Changes to a minibinder against glucose 1-dehydrogenase

The target is glucose 1-dehydrogenase from Sordariomyceta, possibly a single domain of it.

Target sequence: MSAPLVVLITAGSAGLGAATARVFAKAGMRVIINYSTNESRANTLIEQLHQISPLSKTTECQNFVSIRADLSKKSDIEHLVTESVSQMGKLNAVFSNGGWTSIQDFNNLDDNVDEEMWDRCWNMNVKSHLWLMHAAKKYLDESEGVFITTASLAGVRPSGSSLV

Starting binder sequence: MSRIMRLLLEVLYEHLSEFVPPEYRKALEERFREVEPALGSSRSISILPFERDGRRYVLLIIVHSPNLVEFFLMTEEEFRELLESQ

The two are predicted to dock like this:
Amino acid sequence: MSAPLVVLITAGSAGLGAATARVFAKAGMRVIINYSTNESRANTLIEQLHQISPLSKTTECQNFVSIRADLSKKSDIEHLVTESVSQMGKLNAVFSNGGWTSIQDFNNLDDNVDEEMWDRCWNMNVKSHLWLMHAAKKYLDESEGVFITTASLAGVRPSGSSLV
Amino acid sequence: MSRIMRLLLEVLYEHLSEFVPPEYRKALEERFREVEPALGSSRSISILPFERDGRRYVLLIIVHSPNLVEFFLMTEEEFRELLESQ
């Protein structure tokens, strides 16, 4: 059996990211999940991945890890990729999952979204995918890996601003 | 199509099918089925407009290459703004 594939999932502690992590873990892949602020949720998910994975725990490599990174910051994204490869040895796929939860929060947004919040949503939905792809490219080229992205702009308040 | 891509497409389809109304389910399936043959040929763009709770959306699927696929979900207004910005 070939060595297990390694997949990085951004915004991976909840929602689509977490659902994807569970599918990959059950399929026998090693998974890195990114989280921004909620370490406890990320740790709970990591425990679940260990429980559902067919992979045996070993002392020589980790099968599941979480890495904190603020996806609105380029340097955090660059660190996320280098740390992922440092801990896992390779990178076979990146699921760049940003902005998807903003659809589910659409009706809860304040009508007076300020420019800083809009810029943050844009950075997470557009720039973060580009920065992540640039940082991961050489590792994915080496592994003949894949990069998949999801993004949603629907969480931005179009009814309250012509700028969005 | 790689094993990773197949699993991801299945998860994405299930997730989107919870948001896209049932009357568009057949069209959603068709858009997802178009991804695999597009991976083996030239770049493709697939578009699924739909309406949910009185608001119009566009699901945009862009296959750039066998190993790079993008999924965008946006309002119809955002889609028109994107097209006008060139």
């Amino acid at each position: 059996m070939s060595a297990p594939l390694v997949v990085l999932i951004t915004a991976g502690s909840a929602g689509l990211g977490a659902a994807t992590a569970r599918v990959f873990a059950k399929a026998g892949m090693r998974v890195i999940i990114n989280y921004s602020t909620n370490e406890s949720r990320a740790n709970t998910l990591i425990e679940q991945l260990h429980q559902i994975s067919p992979l045996s725990k070993t002392t020589e490599c980790q099968n599941f890890v979480s890495i904190r990174a603020d996806l609105s910051k380029k340097s955090d994204i660059e660190h996320l990729v280098t740390e992922s490869v440092s801990q896992m040895g390779k990178l076979n796929a990146v699921f760049s999952n940003g902005g998807w939860t903003s659809i589910q929060d659409f009706n809860n947004l304040d009508d007076n979204v300020d420019e800083e919040m809009w810029d943050r949503c844009w950075n997470m939905n557009v720039k973060s995918h580009l920065w992540l792809m640039h940082a991961a490219k050489k590792y994915l080229d080496e592994s003949e890996g894949v990069f998949i992205t999801t993004a949603s702009l629907a969480g931005v308040r179009p009814s309250g601003s012509s700028l969005v | 199509m790689s094993r990773i891509m197949r699993l991801l497409l299945e998860v994405l389809y299930e997730h989107l099918s919870e948001f896209v109304p049932p009357e568009y389910r057949k069209a959603l399936e068709e858009r997802f089925r178009e991804v695999e043959p597009a991976l083996g040929s030239s770049r493709s763009i697939s578009i699924l407009p739909f309406e949910r709770d009185g608001r119009r959306y566009v699901l945009l699927i862009i296959v750039h290459s066998p190993n790079l696929v993008e999924f965008f979900l946006m309002t119809e207004e955002e889609f028109r703004e994107l097209l006008e910005s060139q």

All structures here are computed models, and every binding outcome is a prediction drawn from them rather than a measurement.

Design 1 makes the changes I4→V, V11→A and L12→N in the binder's first helix, and predicted affinity falls sharply. In the starting complex, I4 lies against target L5, F24, M29, A93 and V146, V11 against target T20 and V23, and L12 against target L16 and T150. The variant cannot be placed reliably on the target. Shrinking two nonpolar side chains and making another polar probably strips too much from this face of the helix, though their separate effects are unknown. The starting binder remains the current lead.

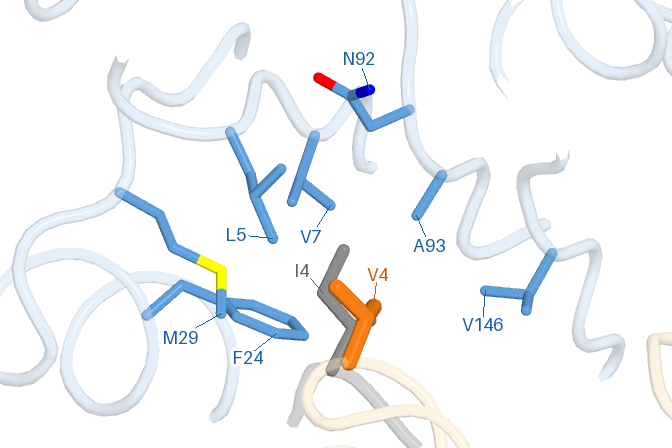
The I4→V change near target L5, F24, M29 and V146, with the old side chain gray, the new one orange and target residues blue. Dashes in these pictures mark polar contacts in a single prediction; the text follows the consensus of the predictions, so the two can differ.

Design 2 introduces N67→R in the loop before the binder's third strand, with a positive predicted effect. The asparagine hydrogen-bonds to the backbone of target G145, touches V146 and pairs its backbone with F147. Arginine keeps all of this, and adds a salt bridge to target D141, a hydrogen bond to the L140 backbone and packing against E144 and G145. Its length and positive charge appear well suited to this acidic patch. This design becomes the current lead.

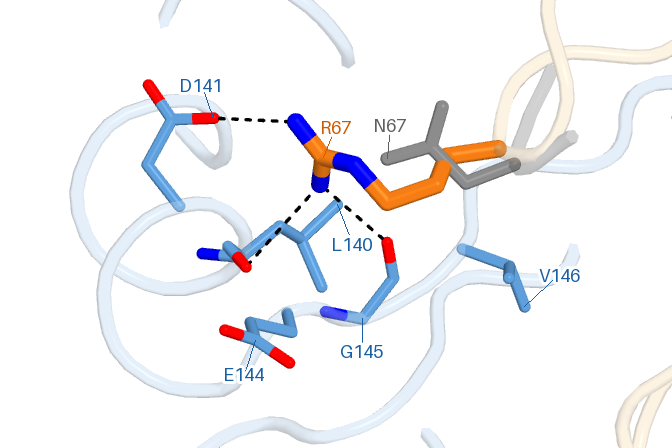
The N67→R change with target L140, D141, E144, G145 and V146.

Design 3 combines L12→I in the first helix, K26→R in the second and L68→Q in the third strand. Predicted affinity rises. Binder position 12 keeps target T150 and trades L16 for F95, while binder V11 gains target A19. Position 26 makes no lasting contact as either residue, and Q68 retains target M133 but loses F147. A better seating of the first helix is plausible, but no single change can be credited. All three are carried forward.

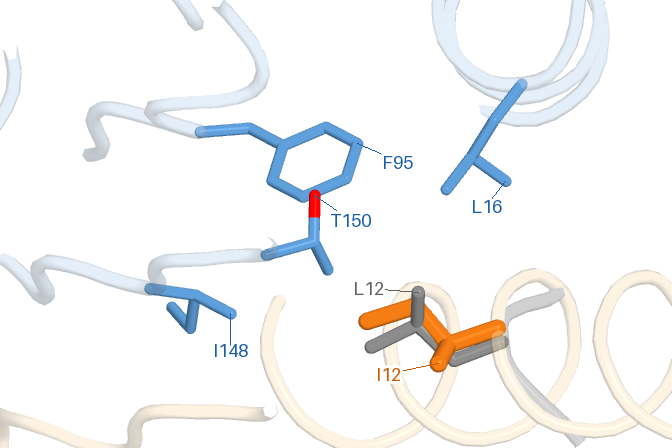
The L12→I change with target L16, F95, I148 and T150.

Design 4 tries F71→H in the third strand, and the predicted effect is negative. Histidine preserves the backbone pairing with target T149 and A151 and adds a hydrogen bond to the T149 backbone, but it gives up the phenylalanine's packing on target I148 and T150. The smaller, more polar ring seems a poor substitute on this surface, even with the extra bond. F71 is retained.

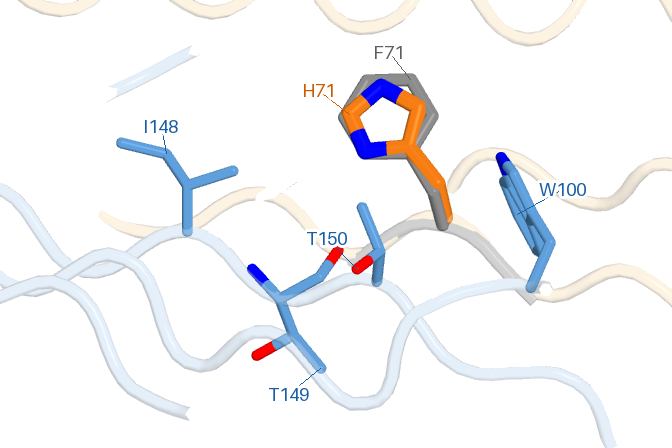
The F71→H change with target W100, I148, T149 and T150.

With F71→Y in design 5, predicted affinity also falls below that of the current lead. Tyrosine keeps both the backbone pairing and the packing on target I148 and T150, so its own contacts do not explain the result. Elsewhere, binder Q68 gains target F147, but binder V11 loses target A19 and binder L16 loses target W100. The added hydroxyl may disturb how the first helix sits. The change is dropped.

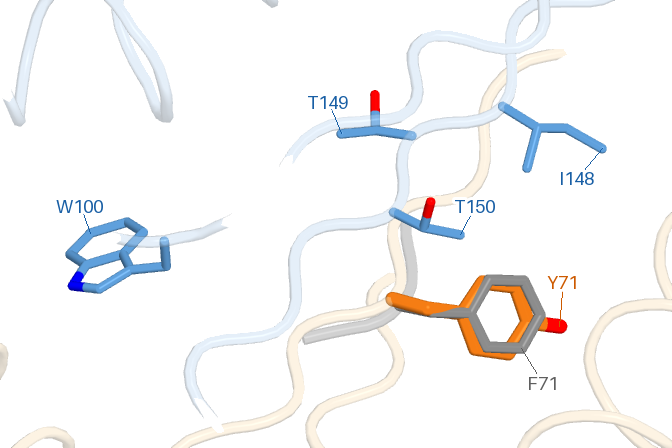
The F71→Y change with target W100, I148, T149 and T150.

Design 6 pairs F72→L in the third strand with L82→Y in the third helix, and the predicted effect is positive. Leucine touches target A151 as phenylalanine does, and position 82 stays clear of the target. The only new contact is between binder Q68 and target F147, which also appears in designs 4 and 5, so the contacts offer little explanation. Both changes enter the current lead.

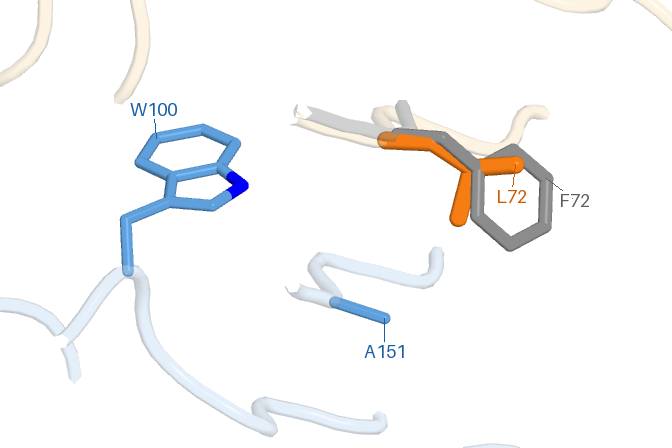
The F72→L change with target W100 and A151.

In design 7, E78→D in the third helix leaves predicted affinity about level. Glutamate rests on target A154, whereas the shorter aspartate only grazes L153 and A154, and binder F71 loses a contact with target W100. These contacts seem to contribute little. The current lead keeps E78.

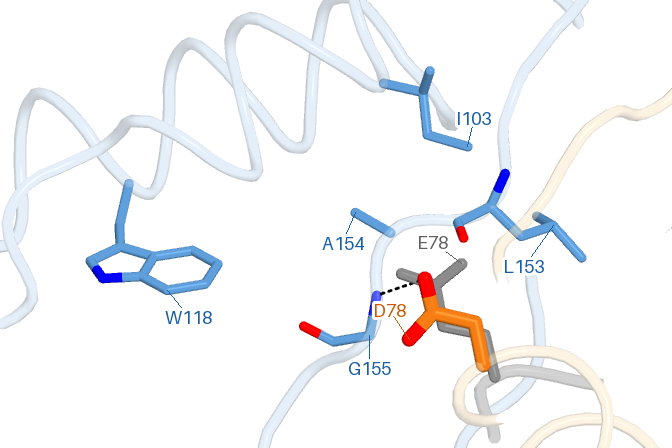
The E78→D change with target W118, L153, A154 and G155.

Design 8 makes V69→L and L72→V in the third strand, with an essentially neutral predicted effect. L69 preserves the backbone hydrogen bonds to target F147 and T149 and reaches I148, but binder M5 loses I148, and V72 scarcely reaches target A151. Gains and losses in packing may cancel while the strand pairing holds. Neither change is kept.

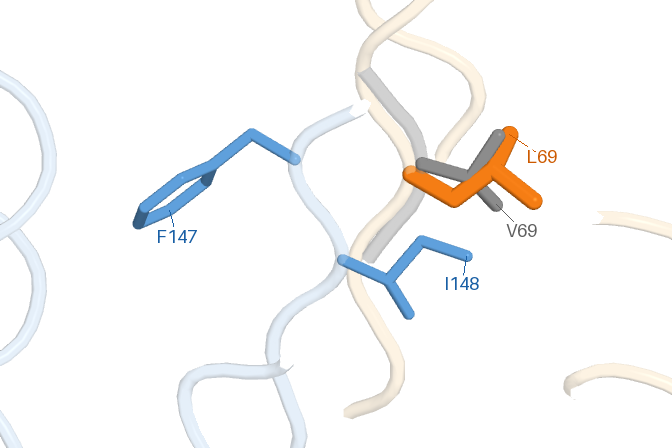
The V69→L change with target F147 and I148.

Design 9 places V11→Y and I12→F in the first helix. Predicted affinity falls steeply. Both new rings touch target L16, while position 11 loses target A19 and position 12 loses target W100. The binder shifts, separating its L7 from target V23 and F24 and its M5 from target V146. Together the rings are probably too bulky for the helix to keep its seat, and the current lead stands.

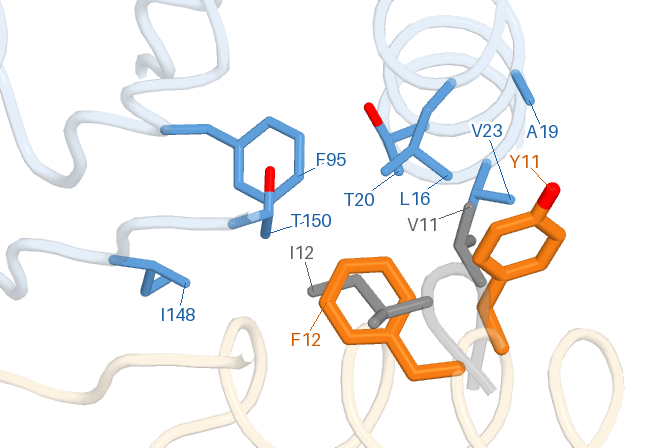
The V11→Y and I12→F changes with target L16, A19, T20, V23, F95 and T150.

For design 10, the changes are R3→I and L8→A, both in the first helix, and predicted affinity rises. R3 hydrogen-bonds to the backbone of target A27 and lies against A27 and M29, whereas I3 touches only M29. L8 contacts target F24, F95 and I148, whereas A8 touches only F95. Contacts are therefore lost, and they do not account for the gain. Alanine favors helices and might ease crowding, but the two changes are not separated. This design becomes the current lead.

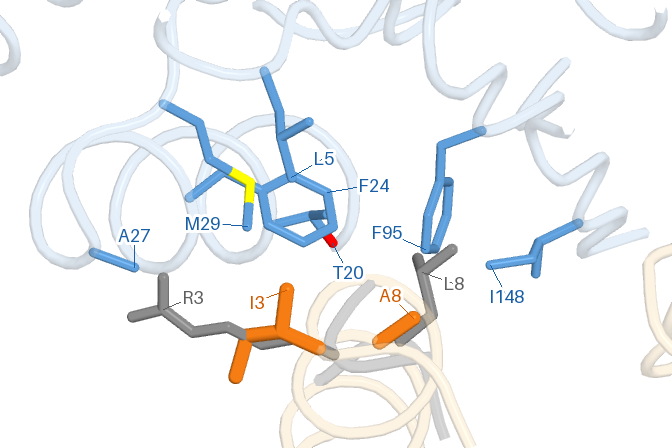
The R3→I and L8→A changes with target F24, A27, M29, F95 and I148.

Design 11 revisits F71→Y, now with L73→V in the same strand, and predicted affinity hardly moves. Y71 retains the contacts of phenylalanine, while V73 keeps the backbone pairing with target A151 and L153 and adds packing on W100 and I103. That packing may offset the cost of tyrosine seen in design 5, or the changes adopted since may make tyrosine more tolerable. The pair is not adopted.

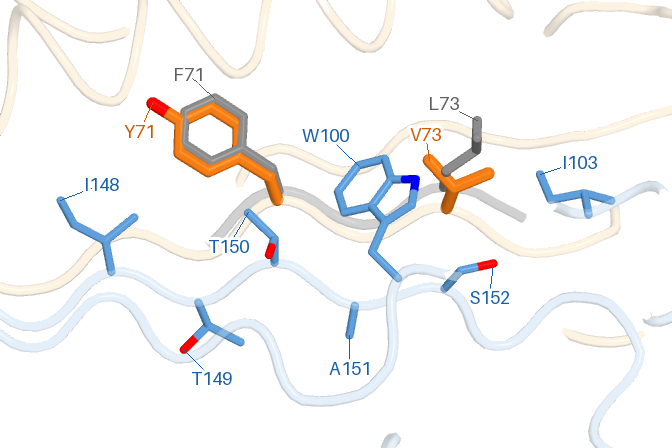
The F71→Y and L73→V changes with target W100, I103, I148, T150 and A151.

Design 12 carries F19→N in the first helix and E81→S in the third. The predicted effect is negligible. Neither position holds a steady contact with the target before or after, which fits the outcome, although binder E78 loses a hydrogen bond to the backbone of target G155. The current lead is unchanged.

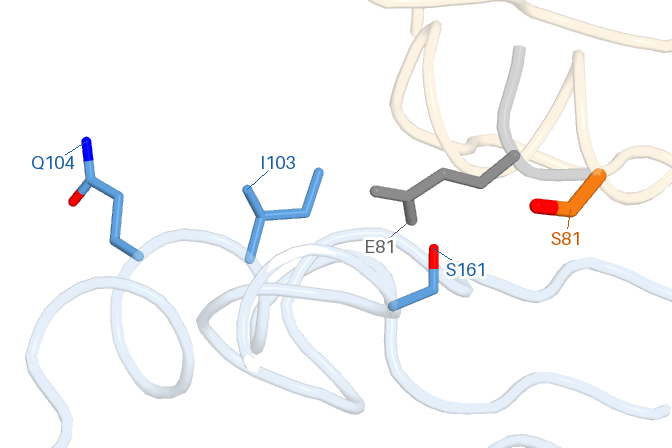
The E81→S change with target I103, Q104 and S161.

Design 13 combines A8→I and I12→S in the first helix, with a strongly negative predicted effect. I8 reaches target F24 and I148 as well as F95, but S12 loses the isoleucine's hold on target F95 and T150, and the binder moves on the target. As in design 1, a polar residue at position 12 accompanies a large predicted loss, suggesting a need for nonpolar packing there, though the branched side chain at position 8 may share the blame. Both changes are discarded.

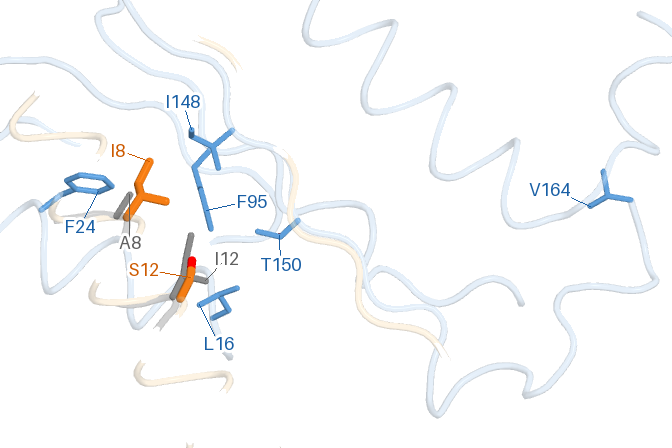
The A8→I and I12→S changes with target L16, F24, F95, I148 and T150.

Design 14 introduces E70→M and the reversion L72→F in the third strand, and predicted affinity stays much the same. Methionine lies on target T149 as glutamate does. F72 makes fuller contact with target A151, while binder F71 loses target I148. Both positions appear tolerant of different side chains, and the current lead is kept.

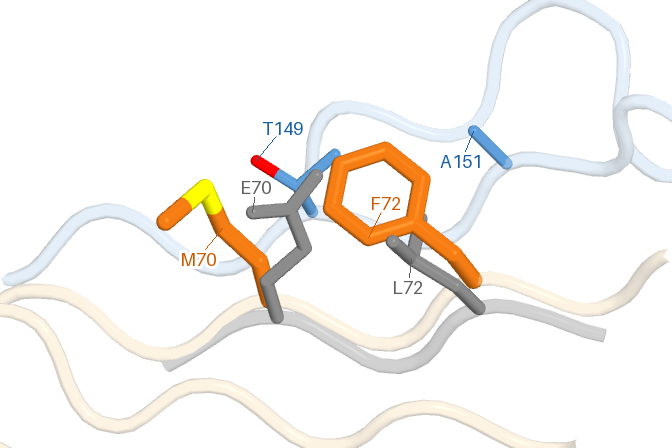
The E70→M and L72→F changes with target T149 and A151.

Design 15 tests I4→H and L16→Y in the binder's first helix. The predicted effect is negative and large. Binder L16 has no steady target contact in the current lead, whereas I4 nestles among target L5, F24, M29, N92, A93 and V146. Modeling finds no dependable placement for the variant. A polar ring in this mostly hydrophobic pocket is the likelier cause, although the tyrosine cannot be excluded. Neither change goes forward.

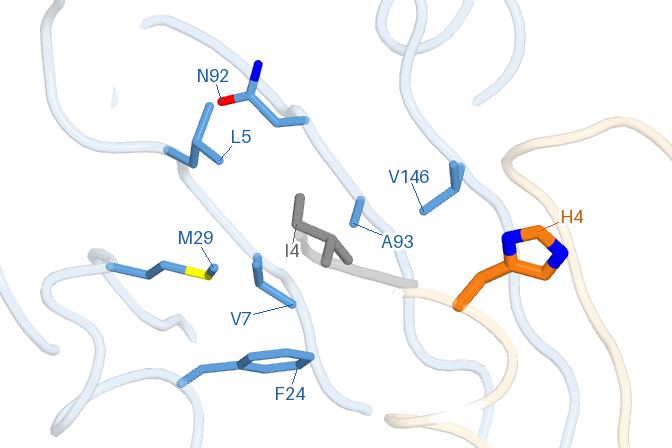
The I4→H change, with the variant laid onto the earlier design's pose, near target L5, F24, M29, A93 and V146.

In design 16, M74→H in the third strand and E78→R in the third helix make no appreciable difference to predicted affinity. Histidine touches target L153 as methionine does. Arginine exchanges the glutamate's hydrogen bonds to the backbone of target A154 and G155 for one to the R157 backbone, and lies against W118, L153 and R157. One set of contacts seems about as useful as the other, and the current lead stays.

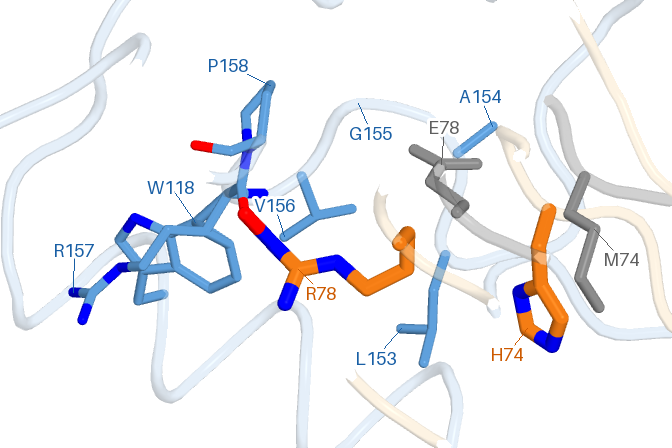
The M74→H and E78→R changes with target W118, L153, A154, G155 and R157.

The best binder overall is design 10, which carries R3→I, L8→A, L12→I, K26→R, N67→R, L68→Q, F72→L and L82→Y. Its predicted affinity is far above that of the starting binder, and its interface is modeled with confidence.

Final binder sequence: MSIIMRLALEVIYEHLSEFVPPEYRRALEERFREVEPALGSSRSISILPFERDGRRYVLLIIVHSPRQVEFLLMTEEEFREYLESQ

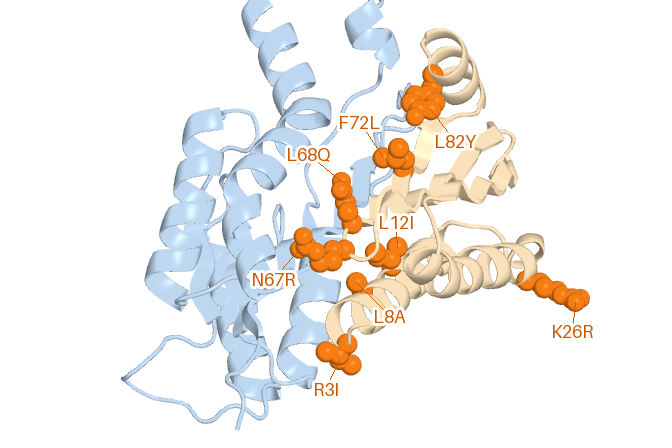
The whole final complex, with the target pale blue, the binder pale orange and side chains that differ from the start as orange spheres.

For this target, the predictions favor a helix with a nonpolar face alongside a strand that pairs with the target's backbone from F147 to L153. On the binder's helix, they favor isoleucine at position 4 in the pocket around target F24 and V146, L7 and V11 against target V23 and its neighbors, and a medium aliphatic side chain at position 12 against target F95 and T150. Isoleucine at 3 and alanine at 8 are favored as a pair.

Along the binder's strand, backbone hydrogen bonds come from positions 67, 69, 71 and 73. The clearest side-chain preferences are arginine at 67, reaching target D141, and phenylalanine at 71, covering target I148 and T150. Positions 69, 70, 72, 73, 74 and 78 appear more permissive. The predictions argue against histidine at 71, against tyrosine there on its own, against paired aromatic rings at 11 and 12, and against polar residues at 4 or 12, although the evidence for these helix positions comes from combined changes.